The target is the carrier domain of nonribosomal peptide synthetase 2 from Cochliobolus heterostrophus.

Target sequence: ELLSQWERDVSQLLIRMLATSSDKLKRTSSFFNLGIDSVSAIRFCSELRKAGLGDYSVSEVLKHPSIASLASLKKLQS

Starting antibody Fv, with the heavy chain (HC) and light chain (LC) each numbered sequentially: VH: EVQLVESGGGLVQPGGSLRLSCAASGLTLRKHVMSWVRQAPGKGLEWVSVFDDDRNTNNADSVKGRFTISRDNSKNTLYLQMNSLRAEDTAVYYCARLNILLGLDVWGQGTTVTVSS VL: DIQMTQSPSSLSASVGDRVTITCRASQSIRNDLNWYQQKPGKAPKLLIYAASSLQSGVPSRFSGSGSGTDFTLTISSLQPEDFAIYYCQEFDDEDEPLTFGPGTKVDIK

Computed backbone of the complex, before any changes:
């Protein structure tokens, strides 16, 4: 269901950050329904950067609140 | 295209000091967690130091108080200041990116430090 | 204070052999285990992360397995370029230091 290595890596990061399971996380799952709010979005952006998965703003995450939607921004890894 | 190039190694007497540099290209160091890893001749790998940001650095117990990791964002360069050097610090020193998900996924080629009288 | 051990410390093998290297942590590290390859005179190269995930560009003959305290790196059919030292490493995104195993040398028979 996850289409790329980037999506798999983001999924692993979300599982660790949110203490959730892989069976509850689909590429279309809303970050908000998983428990991300404006405060935790700041942490998520920092972790994405430190994992080499892209340099995203909080606004971008909030406007694109799923793995699939965030992937559409085509940020480069590294 | 991503490269880390260490420099500044050499021969130094015990008790001396040396500063290692790691120049990055294709990678903006400010955006990443960086690490130094060393390898003594014929021995395994040993983690030395990590730099997340100015408030989040950590050194291995074996070098704590003697080594200081730092970063100059304008030069895109990581540093390791090594003071009070000992023979046991003799090693090849590698600069590496610490990807919080993958681990040490980008490595330089290393610079050799020899501490000998 | 996590200690990492590796078995064997060295082995000799022929091209085409299936090679298995093991790594043991002194306490559970879940799947926070990486494998690195180091050829003589070269920097280490990340092969496997999260116990079983293959790093980009690593040939599919490499695989990793295990969780908790016992982990395995397998090379399904050894190639000439695989003669190297292999290190496991405990990696936890919350903890430092990054503890390496002592290495396993794979030599030509």
């Amino acid at each position: 269901e996850l289409l790329s290595q980037w999506e798999r890596d983001v999924s692993q990061l979300l599982i660790r950050m949110l203490a959730t399971s892989s069976d509850k996380l689909k590429r279309t799952s809303s970050f908000f329904n998983l428990g991300i709010d404006s405060v935790s979005a700041i942490r998520f952006c920092s972790e994405l950067r430190k994992a080499g998965l892209g340099d995203y703003s909080v606004s971008e995450v909030l406007k694109h609140p799923s793995i699939a939607s965030l992937a559409s921004l085509k940020k480069l890894q590294s | 295209e991503v490269q880390l190039v260490e420099s500044g190694g050499g021969l130094v007497q015990p008790g001396g000091s040396l500063r290692l540099s790691c120049a990055a290209s294709g990678l903006t160091l400010r955006k990443h967690v960086m690490s130094w890893v060393r390898q003594a001749p014929g021995k395994g790998l040993e983690w030395v130091s990590v730099f997340d940001d100015d408030r989040n650095t950590n050194n291995a117990d074996s070098v704590k108080g003697r080594f200081t990791i730092s970063r100059d964002n304008s030069k895109n360069t990581l540093y390791l200041q090594m003071n009070s050097l000992r023979a046991e610090d003799t090693a090849v020193y590698y600069c590496a990116r610490l990807n919080i998900l993958l681990g040490l996924d980008v490595w330089g080629q290393g610079t050799t430090v020899t501490v000998s009288s | 204070d996590i200690q990492m051990t590796q078995s064997p410390s060295s082995l000799s093998a022929s091209v085409g052999d299936r090679v298995t290297i093991t790594c043991r942590a002194s306490q559970s590290i879940r799947n926070d285990l990486n494998w690195y390859q180091q050829k003589p005179g070269k920097a280490p190269k990340l092969l496997i992360y999260a116990a079983s995930s293959l790093q980009s560009g690593v040939p599919s003959r490499f695989s990793g397995s295990g969780s908790g305290t016992d982990f395995t790196l397998t090379i399904s059919s050894l190639q000439p370029e695989d003669f190297a030292i292999y290190y496991c490493q405990e990696f936890d995104d919350e903890d430092e230091p990054l503890t390496f195993g002592p290495g396993t040398k794979v030599d030509i028979k």

Every structure here is a computed model of the complex, and every binding outcome is a prediction drawn from such models.

Step 1 applies HC p.Ile100Asp / LC p.Ala50Tyr to the starting design, our first template. HC Ile100, in CDR-H3, rests against target Glu47, Lys50 and Ala51 and shares a backbone hydrogen bond with Lys50, while LC Ala50 only grazes target Gln12. The result is a large predicted loss, and the variant cannot be placed reliably. Replacing a hydrophobic side chain with a carboxylate near target Glu47 is plausibly costly, though the bulky tyrosine may also contribute.

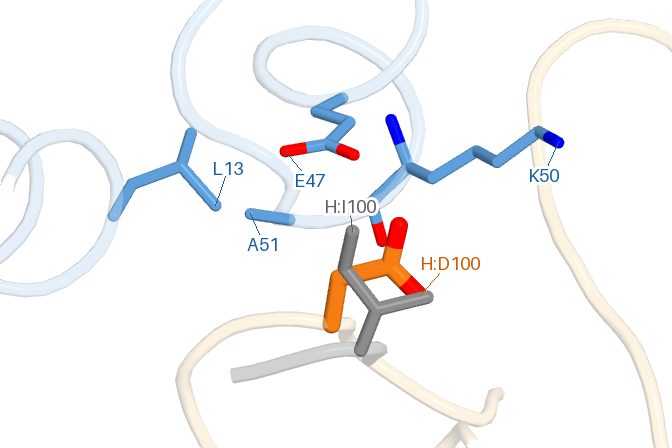
HC p.Ile100Asp is overlaid on the template's pose near target Leu13, Glu47, Lys50 and Ala51, with the old side chain gray, the new one orange and target residues blue. Here and below, any dashes link polar atoms that lie close in one sampled model; the discussion ignores those that don't recur across predictions.

Step 2 is LC p.Asn31Glu, at a CDR-L1 position with no persistent target contact. A predicted loss follows, with no dependable binding arrangement. An acid might seem suited to the nearby target Arg16, but the contacts do not explain why it fares worse.

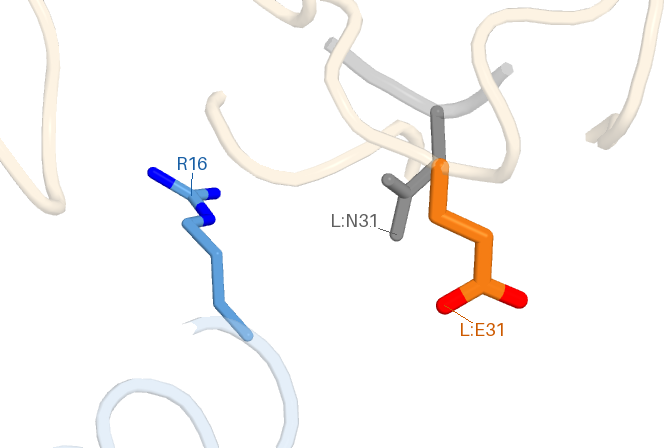
LC p.Asn31Glu is shown with target Arg16.

In step 3, LC p.Tyr49Lys replaces a framework tyrosine that hydrogen-bonds to target Gln5. This gives a predicted loss and leaves the complex's geometry uncertain. A flexible, charged lysine probably substitutes poorly for a rigid ring that holds its hydroxyl in place.

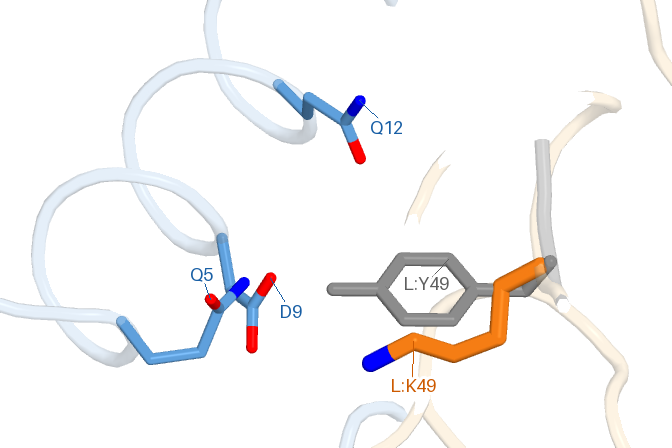
LC p.Tyr49Lys is overlaid on the template's pose beside target Gln5, Asp9 and Gln12.

Step 4 makes HC p.Gly26Leu in CDR-H1, where the glycine just brushes target Ser78. The prediction is essentially unchanged, so the template stays. The leucine finds no lasting partner, suggesting that this position lies outside the useful interface.

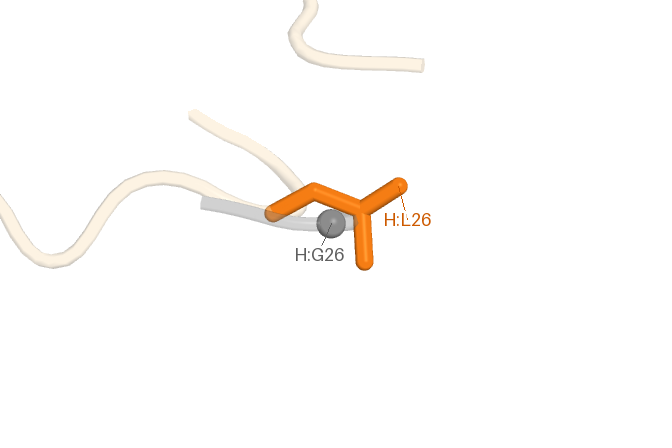
HC p.Gly26Leu is shown with no target residue close enough to draw.

Step 5, HC p.Asp52Ala, changes a CDR-H2 aspartate that forms a salt bridge with target Lys50. The predicted loss is large, and no convincing complex emerges. Alanine cannot compensate the lysine's charge, so this single edit suggests that the salt bridge is an anchor.

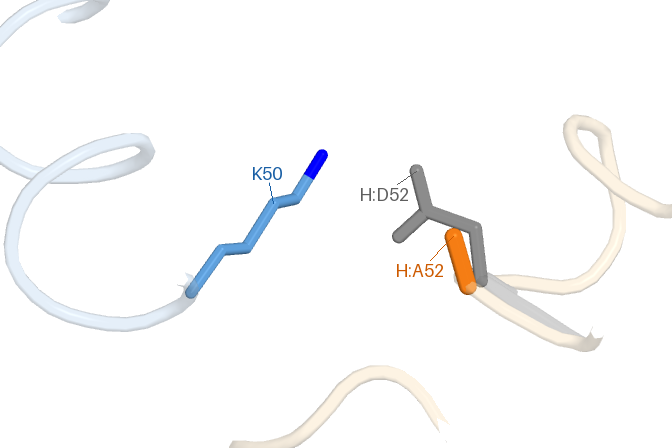
HC p.Asp52Ala is overlaid on the template's pose next to target Lys50.

Step 6 introduces LC p.Asp93Tyr in CDR-L3, where the aspartate has only a glancing contact with target Arg16. It brings a predicted gain and becomes the template. The tyrosine makes no consistent target contact in this model, so the cause is unclear. Removing one charge from a very acidic loop may help.

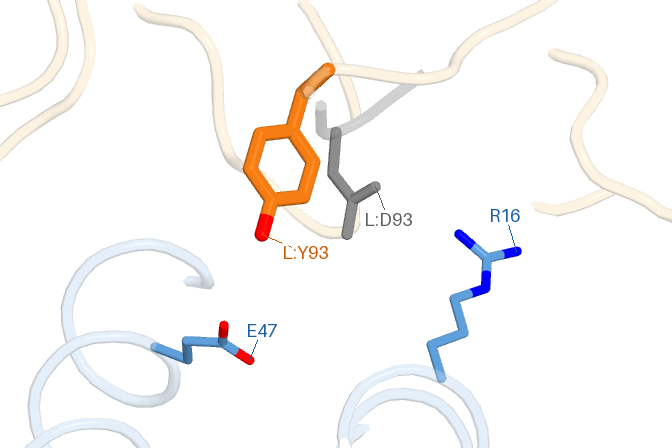
LC p.Asp93Tyr is shown with target Arg16 and Glu47.

Step 7 combines HC p.Asn99Arg / LC p.Tyr49Leu. HC Asn99 lies against target Ala51 and hydrogen-bonds to its backbone, and LC Tyr49 now hydrogen-bonds to both target Gln5 and Asp9. Together the edits produce a large predicted loss, without a trustworthy placement. Leucine cannot make the tyrosine's side-chain hydrogen bonds, which fits step 3, but this pair cannot separate the two effects.

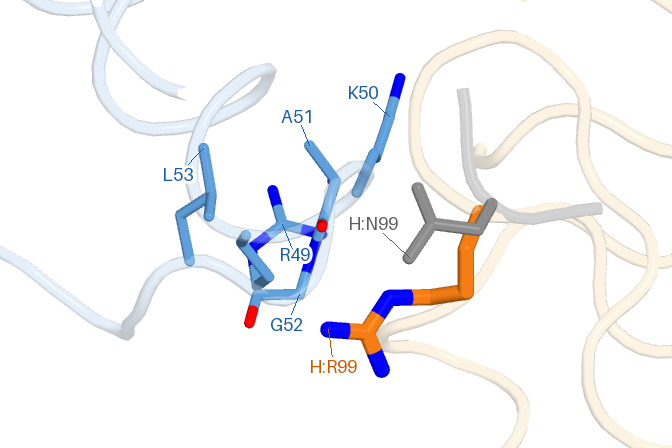
HC p.Asn99Arg is overlaid on the template's pose beside target residues Arg49 through Leu53.

Step 8 pairs LC p.Asn31His / LC p.Ser53Tyr. LC Asn31 lightly touches target Arg16, and LC Ser53, in CDR-L2, has no regular partner. The outcome is a predicted loss. Neither new ring engages the target steadily, although LC Glu94 acquires a salt bridge with target Arg16. An added salt bridge evidently does not guarantee improvement, and the contacts leave the loss unexplained.

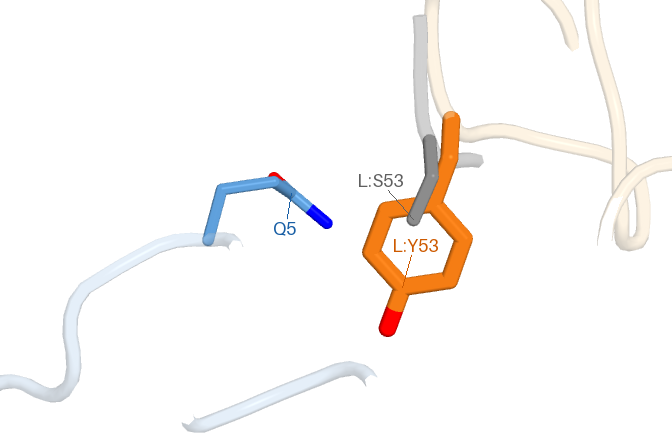
LC p.Ser53Tyr is shown with target Gln5.

Step 9 changes two CDR-H3 neighbors, HC p.Asn99Arg / HC p.Ile100Leu. HC Asn99 contacts target Ala51, and HC Ile100 contacts target Glu47, Lys50 and Ala51. This yields a predicted gain, and both edits enter the template. HC Arg99 keeps the Ala51 contacts and adds a salt bridge with target Asp9. HC Leu100 gives up Glu47 but retains the other two partners and the backbone bond to Lys50. HC Leu101 moves from target Asp9 to Leu13 and Arg16, while HC Leu102 takes over at Asp9. The loop seems better seated, though neither edit can be credited alone. Arginine is tolerated here, which casts more suspicion on LC p.Tyr49Leu in step 7.

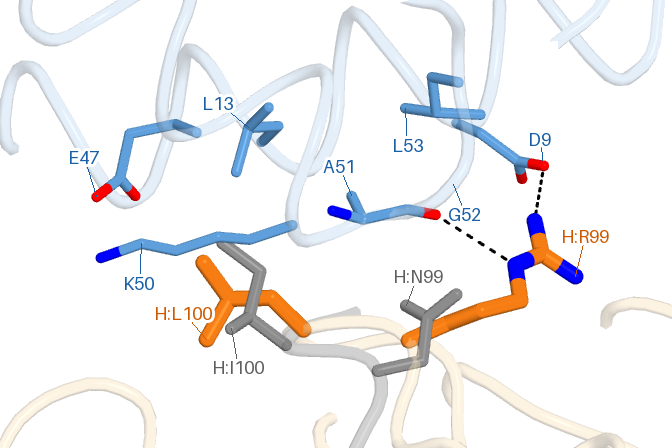
HC p.Asn99Arg / HC p.Ile100Leu is shown with target residues including Asp9, Leu13, Glu47, Lys50 and Ala51.

Step 10 is HC p.Lys31Arg. This CDR-H1 lysine forms a salt bridge with target Asp55 and hydrogen-bonds through its backbone to target Arg49. A large predicted loss results, and the model settles on no clear arrangement. Since the charge is preserved, the old contacts offer no simple explanation. The larger guanidinium group may fit poorly in this particular template.

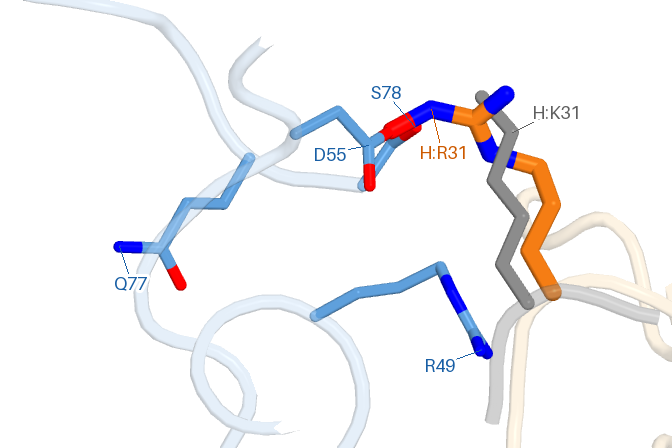
HC p.Lys31Arg is shown with target Arg49, Asp55, Gln77 and Ser78.

Step 11 takes LC p.Ser53Tyr alone, with the serine now just reaching target Gln5. The model returns a large predicted loss. The tyrosine lies against target Arg8 and Gln12 and hydrogen-bonds to Gln12, while LC Asp32 loses its own bond to Gln12. The ring may be disrupting a better polar network. Both variants carrying it lose ground, whether or not it touches the target.

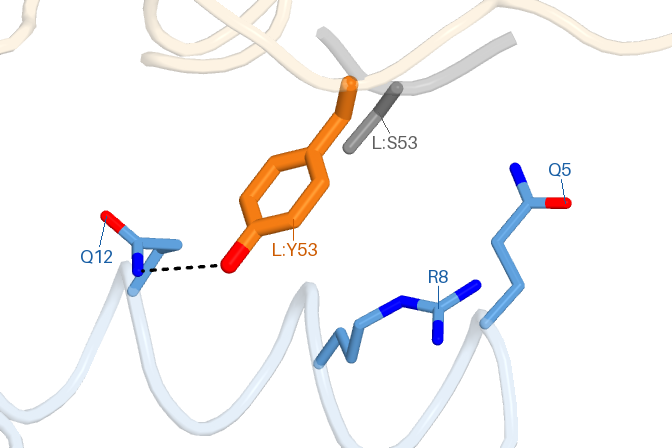
LC p.Ser53Tyr is shown with target Gln5, Arg8 and Gln12.

Step 12 applies HC p.Thr28Gln / HC p.Asp53Trp. HC Thr28 skims target Ser78, and HC Asp53 has no stable target contact. The pair leads to a large predicted loss and an unresolved binding mode. Tryptophan might crowd CDR-H2 beside the HC Asp52 salt bridge, or the acid might be missed near target Arg49 and Lys50, but neither edit is isolated.

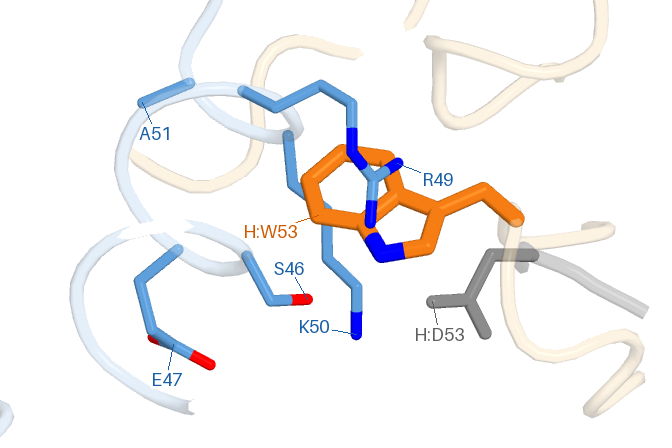
HC p.Asp53Trp is overlaid on the template's pose near target Ser46, Glu47, Arg49, Lys50 and Ala51.

Step 13 joins HC p.Arg30His / LC p.Glu94Ser. HC Arg30 makes marginal contact with target Arg49, and LC Glu94 makes none that persists. Here the predicted loss is large, and the binder's position is uncertain. Such sparse contacts cannot tell us which edit is responsible.

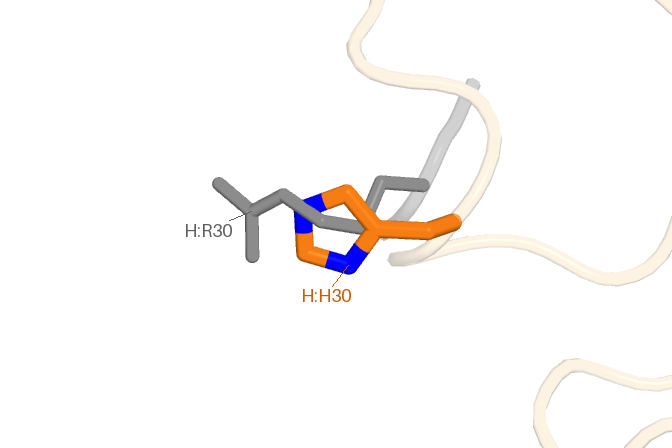
HC p.Arg30His is shown with no target residue within drawing range.

Step 14, HC p.His32Tyr, replaces a CDR-H1 histidine that sits against target Gln77 and hydrogen-bonds to the backbone of Ser78. It causes a large predicted loss, with no credible docking. The longer tyrosine probably cannot reproduce the imidazole's geometry at the target's C-terminus.

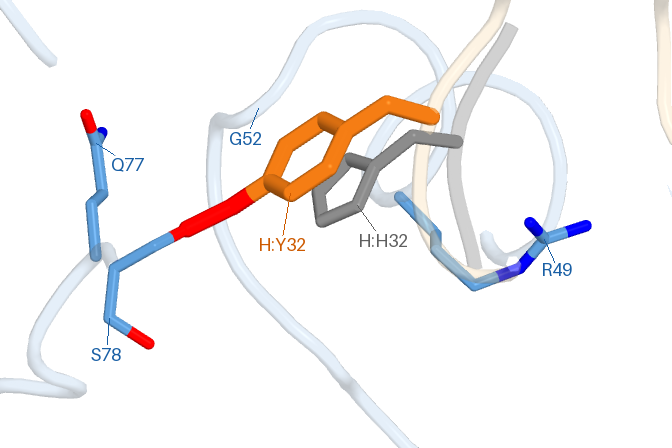
HC p.His32Tyr is shown with target Arg49, Gly52, Gln77 and Ser78.

Step 15 makes HC p.Arg30His alone, again replacing the arginine that grazes target Arg49. The edit gives a predicted gain and is carried forward. Histidine touches Arg49 just as lightly, so the benefit may come from reducing positive charge near that arginine. This also points to LC p.Glu94Ser, alone or through the combination, as the problem in step 13.

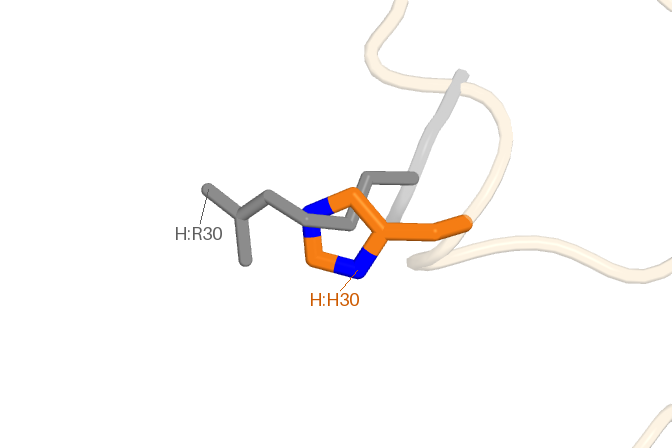
HC p.Arg30His is shown on its own, as no target residue lies near enough to draw.

Step 16 is HC p.Arg99Lys / LC p.Asn31Tyr. HC Arg99 holds its salt bridge with target Asp9 and its contacts with Ala51, and LC Asn31 now hydrogen-bonds to target Gln12 and Arg16. A large predicted loss follows, and the interface is poorly defined. Lysine may lack the reach to serve both partners, and tyrosine may be too large for the asparagine's site. Either could account for the result.

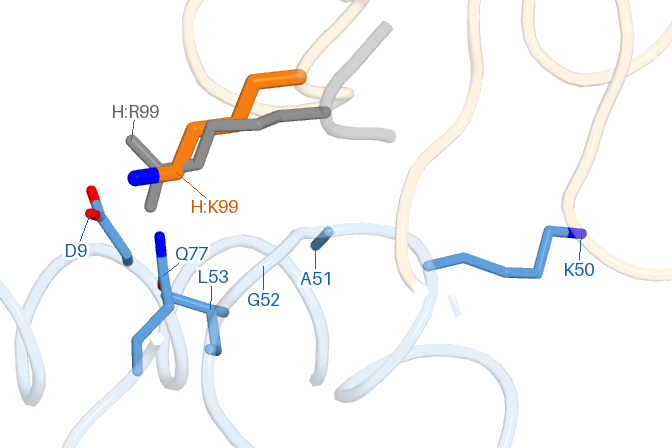
HC p.Arg99Lys is shown with target residues including Asp9, Lys50, Ala51 and Gln77.

Step 17 combines HC p.Arg55Gln / HC p.Leu98His. HC Arg55 forms a salt bridge with target Glu47 while lying near the like-charged Arg43, and HC Leu98 only brushes target Lys50. The variant suffers a large predicted loss and has no reliable orientation. Losing the salt bridge may outweigh any relief from repulsion, or histidine may disturb the base of CDR-H3.

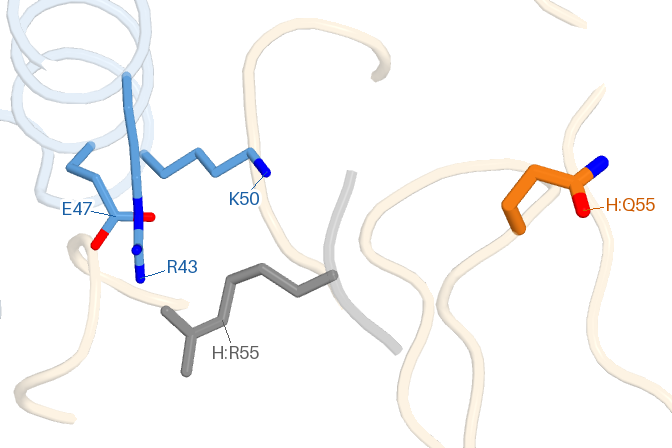
HC p.Arg55Gln is overlaid on the template's pose beside target Arg43, Glu47 and Lys50.

Step 18 applies HC p.Lys31Arg / LC p.Pro97Ser. HC Lys31 lies against target Arg49, bonds to it through the backbone and forms a salt bridge with target Asp55. LC Pro97, in CDR-L3, has no sustained target contact. The outcome is a predicted gain, and both edits are kept. HC Arg31 preserves the lysine's interactions despite bringing its charge close to Arg49, and LC Ser97 makes no steady contact. Unlike step 10, this variant has HC His30 and LC Ser97. The neighboring histidine may make an arginine easier to accommodate, or the serine may relax CDR-L3, but the contacts do not decide between them.

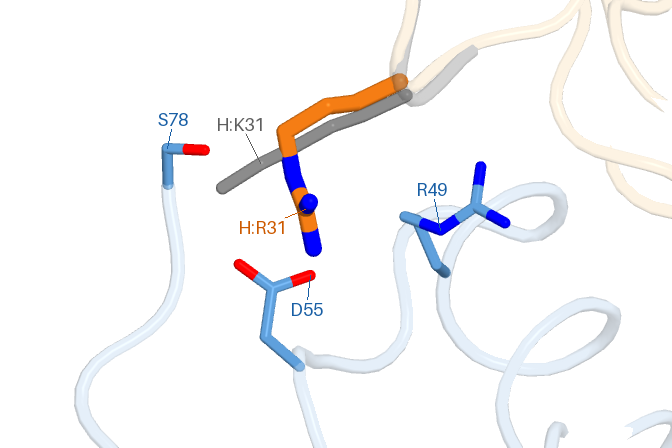
HC p.Lys31Arg is shown with target Arg49, Asp55 and Ser78.

This last template is the best design overall, with a large predicted gain over the start and a confidently modeled interface. It carries HC p.Arg30His / HC p.Lys31Arg / HC p.Asn99Arg / HC p.Ile100Leu / LC p.Asp93Tyr / LC p.Pro97Ser.

Final sequence: VH: EVQLVESGGGLVQPGGSLRLSCAASGLTLHRHVMSWVRQAPGKGLEWVSVFDDDRNTNNADSVKGRFTISRDNSKNTLYLQMNSLRAEDTAVYYCARLRLLLGLDVWGQGTTVTVSS VL: DIQMTQSPSSLSASVGDRVTITCRASQSIRNDLNWYQQKPGKAPKLLIYAASSLQSGVPSRFSGSGSGTDFTLTISSLQPEDFAIYYCQEFDYEDESLTFGPGTKVDIK

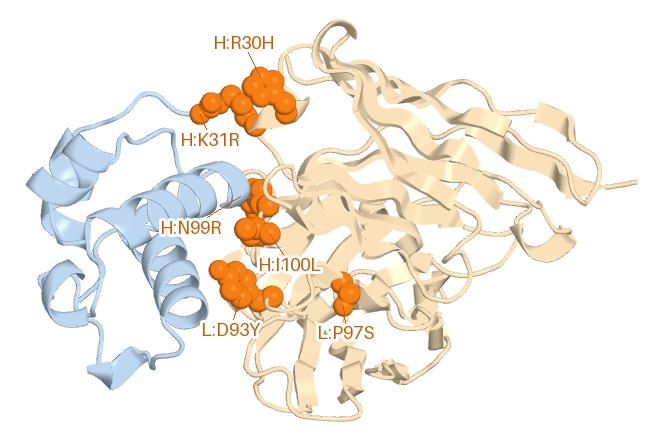
The whole final complex is shown with the target pale blue, the binder pale orange and the side chains that differ from the start as orange spheres.

Around target Lys50, the predictions favor acidic partners beside nonpolar packing. HC Asp52 and Asp54 both form salt bridges with that lysine, while HC Val33 and Leu100 lie against it. CDR-H3 supplies a leucine patch, with HC Leu100 on target Ala51, HC Leu101 on target Gln12, Leu13 and Arg16, and HC Leu102 on target Asp9, Ala51 and Leu53. HC Arg99 also rests on Ala51, although its Asp9 salt bridge is absent from the final model. Target Asp55 suits a basic residue at HC 31, where the merit of arginine depends on the rest of the sequence.

On the light chain, the predictions favor well-placed hydrogen-bonding groups. LC Tyr49 serves target Gln5 and Asp9, the small LC Ser53 serves Gln5, and LC Asn31 and Asp32 engage target Gln12 and Arg16. LC Tyr93, initially without a partner, ends up against target Arg16 and Met17 and hydrogen-bonded to target Arg43 and Glu47.

The predictions disfavor removing HC Asp52, replacing LC Tyr49 or Asn31, and putting tyrosine at HC 32 or LC 53. With less certainty, because the edits came in pairs, they discourage an acid at HC 100 and the loss of HC Arg55 or LC Glu94. Near target Arg49, they favor histidine over arginine at HC 30, so that the basic partner for Asp55 has no second strong positive charge beside it.